# Fitting a minibinder to a loop-rich face of interleukin-37

A surface of short strands and loops, with nonpolar groups scattered among charges and amides, poses an awkward chemical problem: a binder must cover the greasy patches while replacing the water it strips from the polar ones. Here that surface belonged to interleukin-37, isoform A, and the binder had 64 residues. Every structure and binding outcome below came from computation, not experiment.

Target sequence: MSGCDRRETETKGKNSFKKRLRGPKVKNLNPKKFSIHDQDHKVLVLDSGNLIAVPDKNYIRPEIFFALASSLSSASAEKGSPILLGVSKGEFCLYCDKDKGQSHPSLQLKKEKLMKLAAQKESARRPFIFYRAQVGSWNMLESAAHPGWFICTSCNCNEPVGVTDKFENRKHIEFSFQPVCKAEMSPSEVSD

Starting binder: MSRFEAFLARYGGFRPGASKEEVIEFLRSQIAYYRRRVRAGINPEEARRRIALKEELLREVRAQ

Structure prediction before any mutation:
């Protein structure tokens, strides 16, 4: 019997099972926090609402990503662990979808609270889910809604983060996740 | 806090110790990137909007 906002002490296992079948339970309300670097040592930053990859200079403030595990009934262990990704203190979530008039998916940010999204139905969460596949210390992030499309950076500096379905020498799809301590957070992230 | 330090705190992406020269260099590299997208016809209207934003920020930095 798990504590929820409106209930109760009745249940010895079975009861919570029925009331929770309509949608996922939010099991992890403490998102993991990290900065992200690509294999070319560029760091991901949020610049005027756009995720870009820039050289990791001492004057650059890395974006803090917030990740929550997010189950899928159709999940495949070989693809990795399904997660939701938030930026801007979890006020915007990354998702992969097609813009109107485009034939290919793109990486987008939607103003949607990470914690609210995590409580939604699987169908609502699926465009926002990426499979985290770890190989050594590197991570790949594949869109669940668009199989075969991976978060990527280009070989050029100061360019937007995107998605690609091709193994190209000019694209990086492997990322290092570096845990964040309080001292590395921006003043706005700390003083709020 | 100086006007430049207040600018850094408002516009994000830079640590408090960034210099004007570093910020100018970054903004100019971003403008150059979006100009390439305009020339290539890749989302050129959005690229033009981004250029205008970066040019305004550049003017603000230089006025400090």
């Amino acid at each position: 019997m798990s504590g929820c906002d409106r209930r109760e002490t009745e249940t010895k296992g079975k009861n919570s099972f029925k009331k929770r079948l309509r949608g996922p339970k939010v099991k992890n309300l403490n998102p993991k926090k990290f900065s992200i670097h690509d294999q070319d040592h560029k760091v991901l930053v949020l610049d005027s609402g756009n995720l870009i990859a820039v050289p990791d200079k001492n004057y650059i403030r890395p974006e803090i990503f917030f990740a929550l595990a997010s189950s899928l009934s159709s999940a495949s262990a070989e693809k990795g662990s399904p997660i939701l990704l938030g930026v801007s203190k979890g006020e915007f979530c990354l998702y992969c979808d097609k813009d109107k008039g485009q034939s290919h998916p793109s990486l987008q940010l939607k103003k949607e609270k990470l914690m609210k999204l995590a409580a939604q139905k699987e169908s609502a969460r699926r465009p926002f889910i990426f499979y985290r596949a770890q190989v050594g210390s590197w991570n790949m992030l594949e869109s669940a809604a668009h199989p075969g499309w991976f978060i990527c950076t280009s070989c050029n500096c100061n360019e937007p983060v995107g998605v690609t379905d091709k193994f190209e020498n000019r694209k990086h799809i492997e990322f290092s996740f570096q845990p964040v301590c309080k001292a590395e957070m921006s003043p706005s992230e700390v003083s709020d | 806090m100086s006007r430049f330090e207040a600018f850094l705190a408002r516009y994000g992406g830079f640590r408090p110790g960034a210099s004007k020269e570093e910020v100018i260099e970054f903004l100019r590299s971003q403008i150059a990137y979006y100009r390439r997208r305009v020339r290539a016809g890749i989302n050129p209207e959005e690229a033009r909007r981004r250029i205008a934003l970066k040019e305004e920020l550049l003017r603000e930095v230089r006025a400090q």

Each candidate was built on, and compared with, the best design so far, called the reference. The first reference was the starting binder, which had no reliably modelled placement on the target.

## Y11M

Following Y11M, the binder was predicted to bind more strongly, and this candidate became the reference. The model now settled into a pose, yet Met11, in a binder loop, made no lasting contact with the target. Any benefit of exchanging the ring for a flexible side chain was presumably indirect.

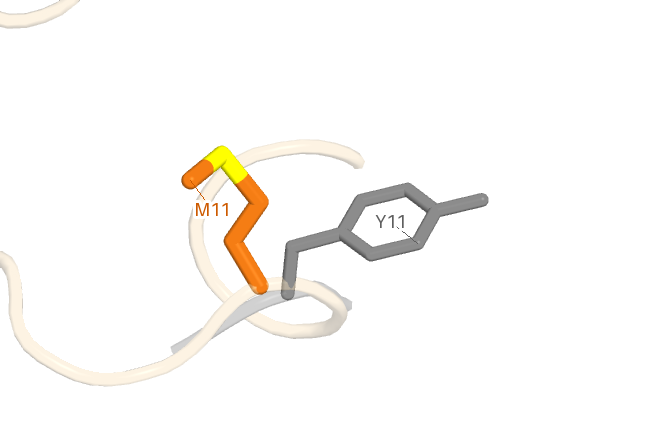
Y11M, with no target residue near enough to draw; close-ups show old side chains in gray, new ones in orange and target residues in blue. Here and below, any dashes link polar atoms that lie close in one sampled model; a bond that most other predictions lack is treated as absent in the text.

## A18V

Relative to the reference, A18V made a poorer predicted binder and was dropped. In the same loop, alanine had only grazed target Tyr59, whereas valine packed against it. The added contact does not explain the loss, though a branched side chain may have strained the loop.

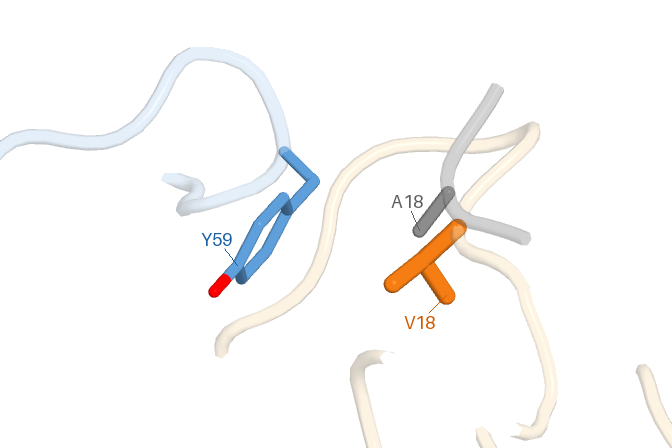
A18V beside target Tyr59.

## S29Y/R50T

Introducing S29Y/R50T lowered predicted binding sharply and left no dependable pose. Ser29, on helix 2, had hydrogen-bonded to target Asn158 through both backbone and side chain. Arg50, on helix 3, had bonded to the target's Ser48 backbone and Asn50, also packing against the latter. Bulk at one position or lost reach at the other could have been responsible.

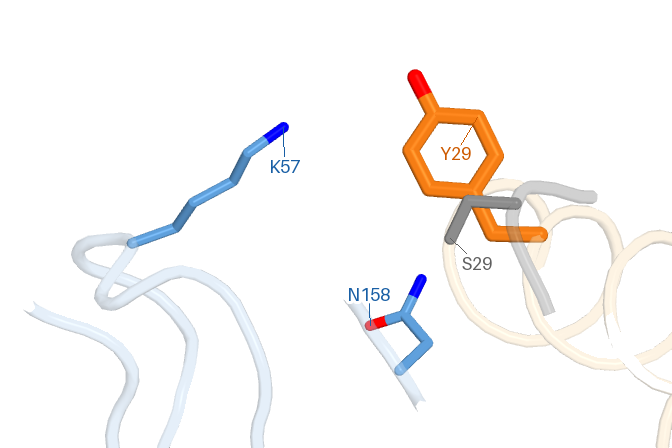
S29Y with target Lys57 and Asn158.

## R15D/S29T

For the R15D/S29T candidate, predicted binding weakened and the placement became uncertain. The binder's loop residue Arg15 had lain along target Tyr59, Ile60 and Arg61, hydrogen-bonding to the backbones of Asn58, Tyr59 and Ile60. Aspartate's carboxylate cannot donate such bonds, but threonine might also have disturbed the fit of position 29 against Asn158.

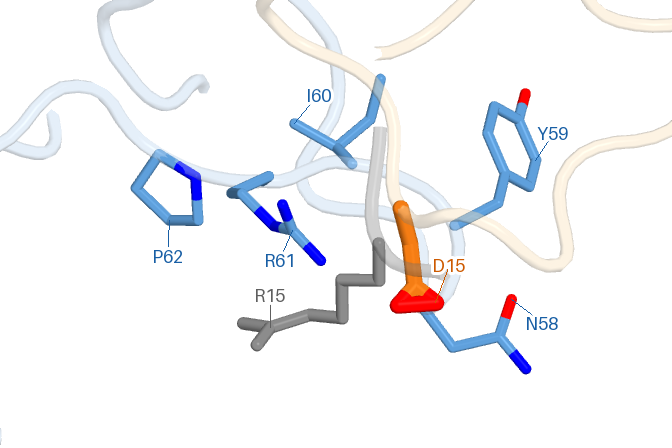
R15D with the target loop from Asn58 to Pro62.

## Q30N

Set against the reference, Q30N was predicted to be inferior, with no trustworthy pose. Gln30, on helix 2, had hydrogen-bonded to target Asp47 while resting on Asn158. Asparagine keeps the amide but is one methylene shorter, which suggests that reach mattered.

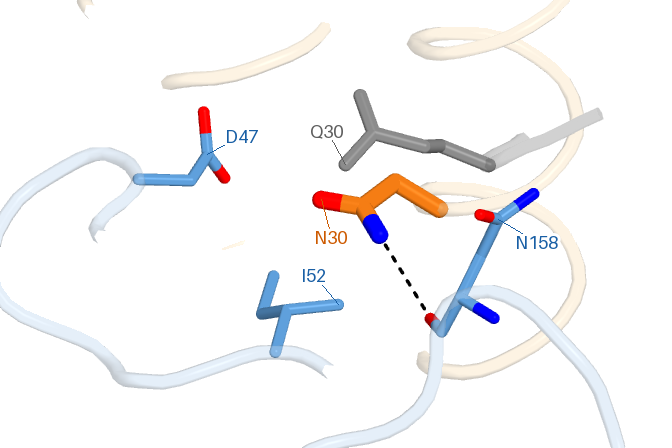
Q30N with target Asp47, Ile52 and Asn158.

## Q30L/L53F

After Q30L/L53F, modelled binding was much weaker and the pose was again unresolved. Leucine could not supply Gln30's hydrogen bond to target Asp47, consistent with a need for a long polar side chain. Leu53, on helix 3, had merely brushed target Ser48, although phenylalanine there may have added crowding.

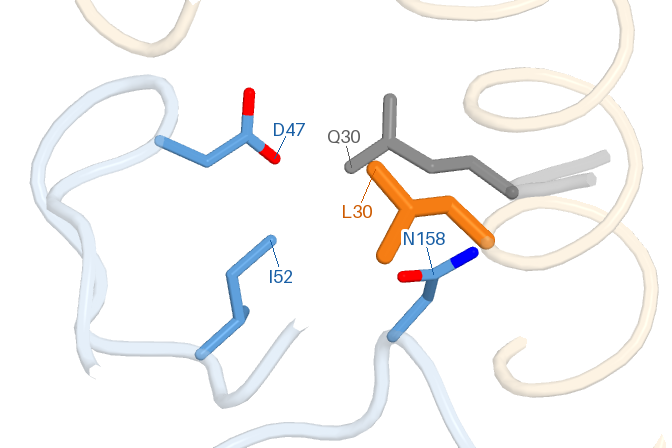
Q30L with target Asp47, Ile52 and Asn158.

## Y33N/R50W

Y33N/R50W made a far poorer predicted binder, one that could not be placed with confidence. Tyr33, on helix 2, had covered target Asn158, Glu159 and Pro160. Asparagine offers much less surface, and tryptophan cannot copy Arg50's bonding to target Ser48 and Asn50. The two effects were inseparable, and the reference still carried only Y11M.

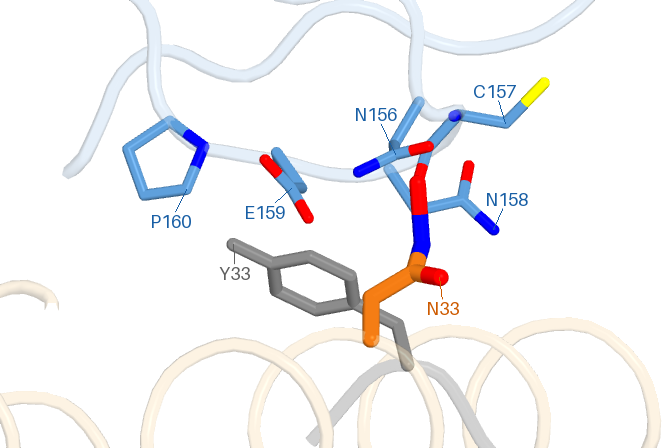
Y33N with target residues Asn156 to Pro160.

## G13A

Introducing G13A raised predicted binding greatly, and it joined Y11M in the reference. This loop position kept its backbone hydrogen bond with target Arg61, while the new methyl group packed on Val45. Alanine probably helped by covering that nonpolar patch and perhaps by stiffening the loop. Elsewhere, binder Arg50 stopped packing on target Asn50 but kept its hydrogen bonds.

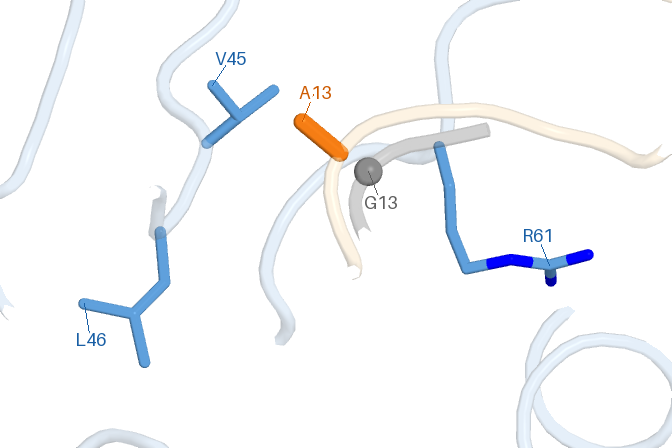
G13A with target Val45, Leu46 and Arg61.

## L53I

With L53I, predicted binding strength persisted, and the reference stood. Leucine's glancing contact with target Ser48 disappeared with isoleucine, suggesting that it had contributed little.

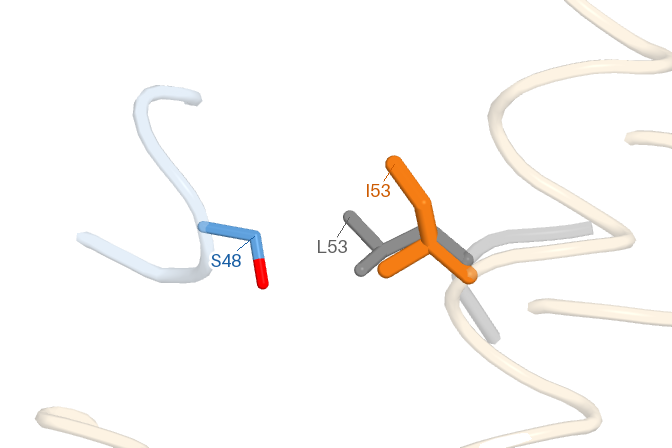
L53I near target Ser48.

## Y33R

Compared with the reference, Y33R proved far inferior in the prediction. Tyrosine had been resting on target Glu159 and Pro160; arginine lay against Asn158 and Glu159 instead, with no salt bridge to the glutamate. Binder Phe26 gained contact with target Ile60, but this apparently could not make up for losing the ring against proline.

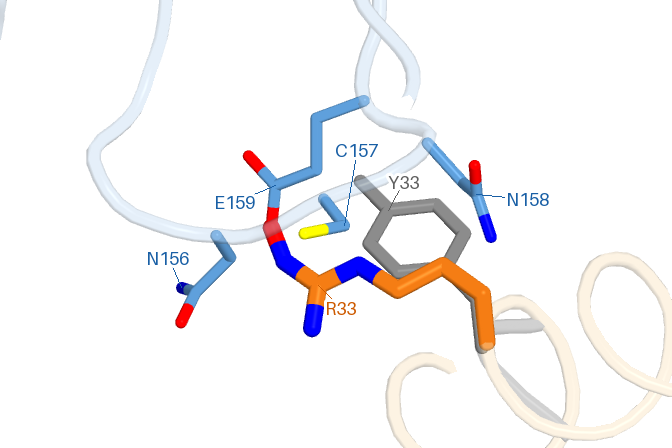
Y33R with target Asn156 to Glu159, the old binder laid onto the new pose.

## F14L/R50Q

Following F14L/R50Q, the binder was expected to bind much more weakly, and the pair was discarded. In the loop, Phe14 had spanned target Tyr59 and Ile60, whereas leucine reached only Tyr59. Glutamine lost Arg50's hydrogen bonds to target Ser48 and Asn50 and just skimmed the latter. Two parts of the interface had thinned at once.

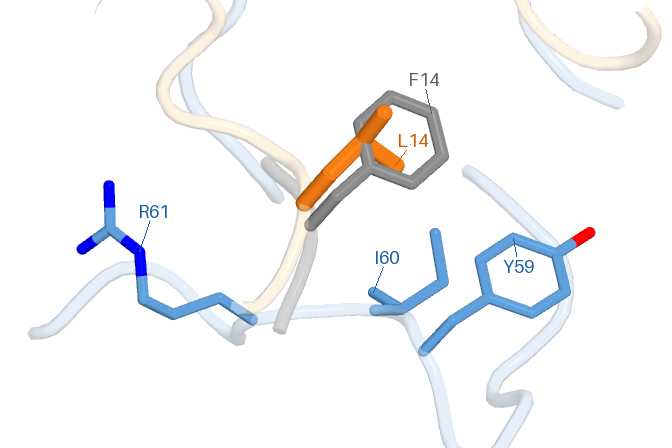
F14L with target Tyr59, Ile60 and Arg61.

## G12Q/F14M

G12Q/F14M yielded a much poorer predicted binder with no convincing pose. The binder's Gly12 had lightly touched target Leu46 and Arg61, and glutamine may not have suited the space or the loop's backbone geometry. Methionine might equally have fitted Tyr59 and Ile60 less well than Phe14 did.

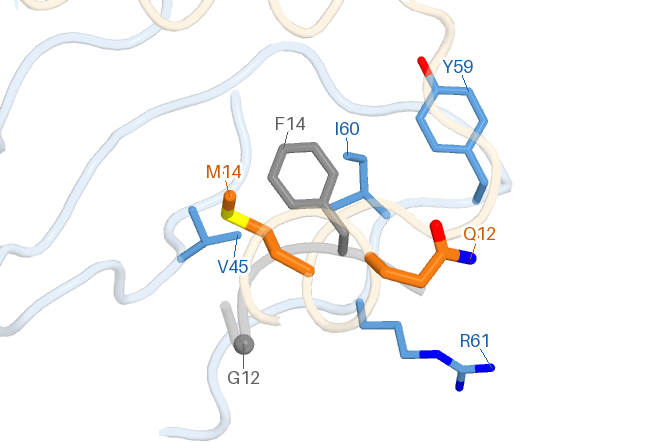
G12Q/F14M with target Val45, Tyr59, Ile60 and Arg61.

## M1I

Introducing M1I left predicted binding essentially intact, and it was not retained. The binder's first residue had packed on Ser191, near the target's C-terminus. Isoleucine made no stable contact, so this meeting of chain ends was probably incidental.

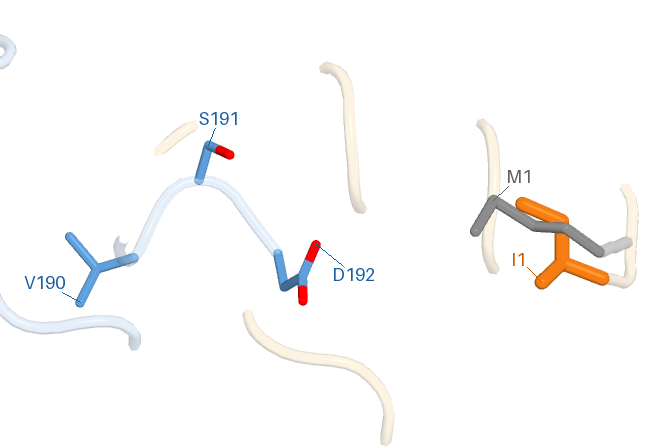
M1I with target Val190, Ser191 and Asp192.

## Y33V

For Y33V, the predicted strength of binding fell. Like arginine, valine contacted target Asn158 and Glu159 but not Pro160, again pointing to the value of the ring. Binder Arg37 gained a salt bridge with Glu159, possibly softening the loss, while binder Arg50 traded its hydrogen bond to target Asn50 for packing.

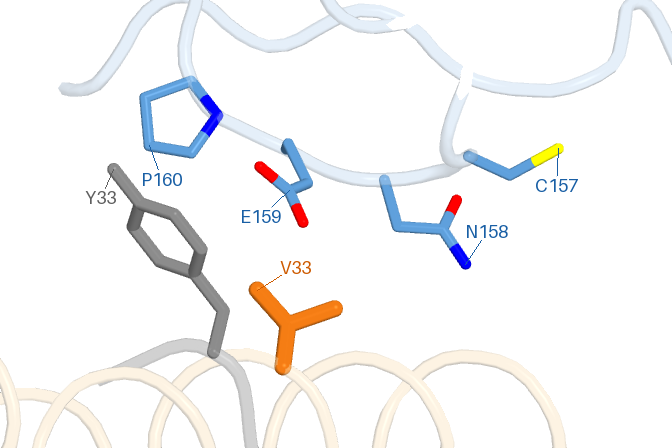
Y33V with target Cys157 to Pro160.

## R50Q/Q64L

Against the reference, R50Q/Q64L was about equal in predicted binding and was not adopted. Glutamine again gave up the bonds to target Ser48 and Asn50, while the binder's terminal position 64 had no consistent target contact either way. Arg50's bonds therefore looked dispensable in this background.

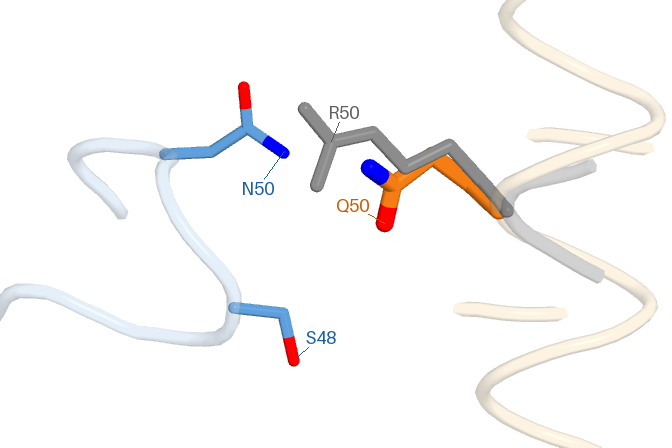
R50Q with target Ser48 and Asn50.

## F14L/E22D

Following F14L/E22D, the binder was predicted to bind more strongly, and both mutations were kept. Leu14 again held target Tyr59 and released Ile60. On helix 2, Asp22 packed on Tyr59 as Glu22 had. The new contacts came from binder Glu25, which formed a salt bridge with target Lys57 and both hydrogen-bonded to and packed on Tyr59. Smaller neighbours may have let it settle there, but neither mutation was tried alone. Given the outcome of F14L/R50Q, leucine's effect seemed to depend on its partner.

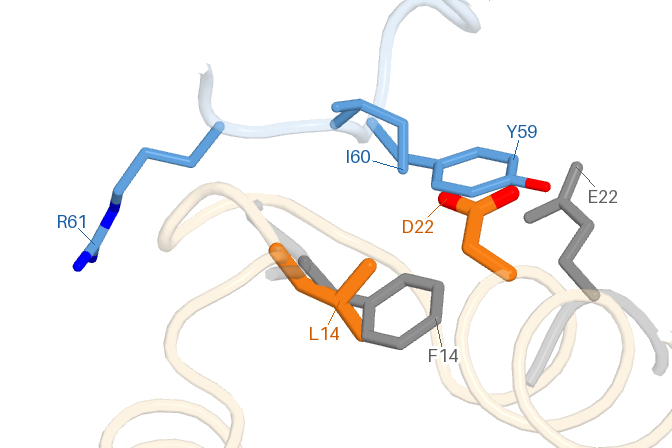
F14L/E22D with target Tyr59, Ile60 and Arg61.

## The final design

The best design, Y11M/G13A/F14L/E22D, had a confidently modelled interface and far better predicted binding than the start.

Final binder: MSRFEAFLARMGALRPGASKEDVIEFLRSQIAYYRRRVRAGINPEEARRRIALKEELLREVRAQ

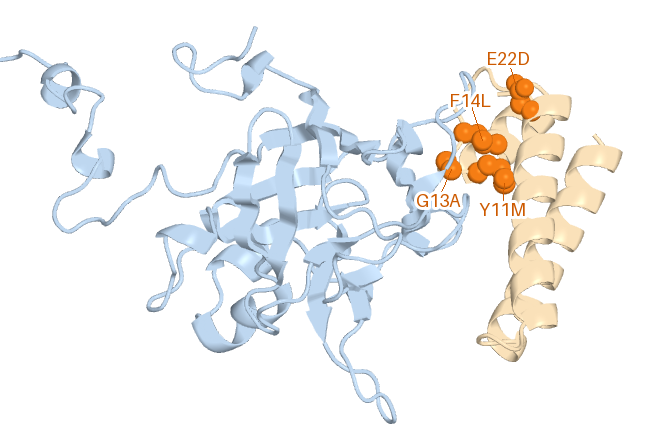
The final complex, with the target in pale blue, the binder in pale orange and side chains that differ from the start as orange spheres.

## What this target wants

In the binder's loop, the predictions favored alanine at 13, placing a methyl on target Val45 beside a backbone bond to Arg61, and alanine over valine at 18. Arg15 supplied hydrogen bonds along the target's Asn58 to Ile60 backbone. Target Tyr59 was surrounded by nonpolar Leu14, Arg15 and acidic Asp22 and Glu25, the last also pairing with Lys57. Met11 was favored despite making no steady contact.

On helix 2, the models favored a long amide at 30 for target Asp47 and an aromatic ring at 33 over Pro160. Small, polar Ser29 bonded to target Asn158 and Phe26 covered Asp47 and Ile60, though neither was tested alone. On helix 3, Lys54 paired with target Asp47 and bonded to Ser48, while Arg50 appeared replaceable by glutamine in one setting.

The predictions argued against shortening Gln30, removing Tyr33's ring, or assuming that an extra contact helps or that a mutation behaves alike with every partner.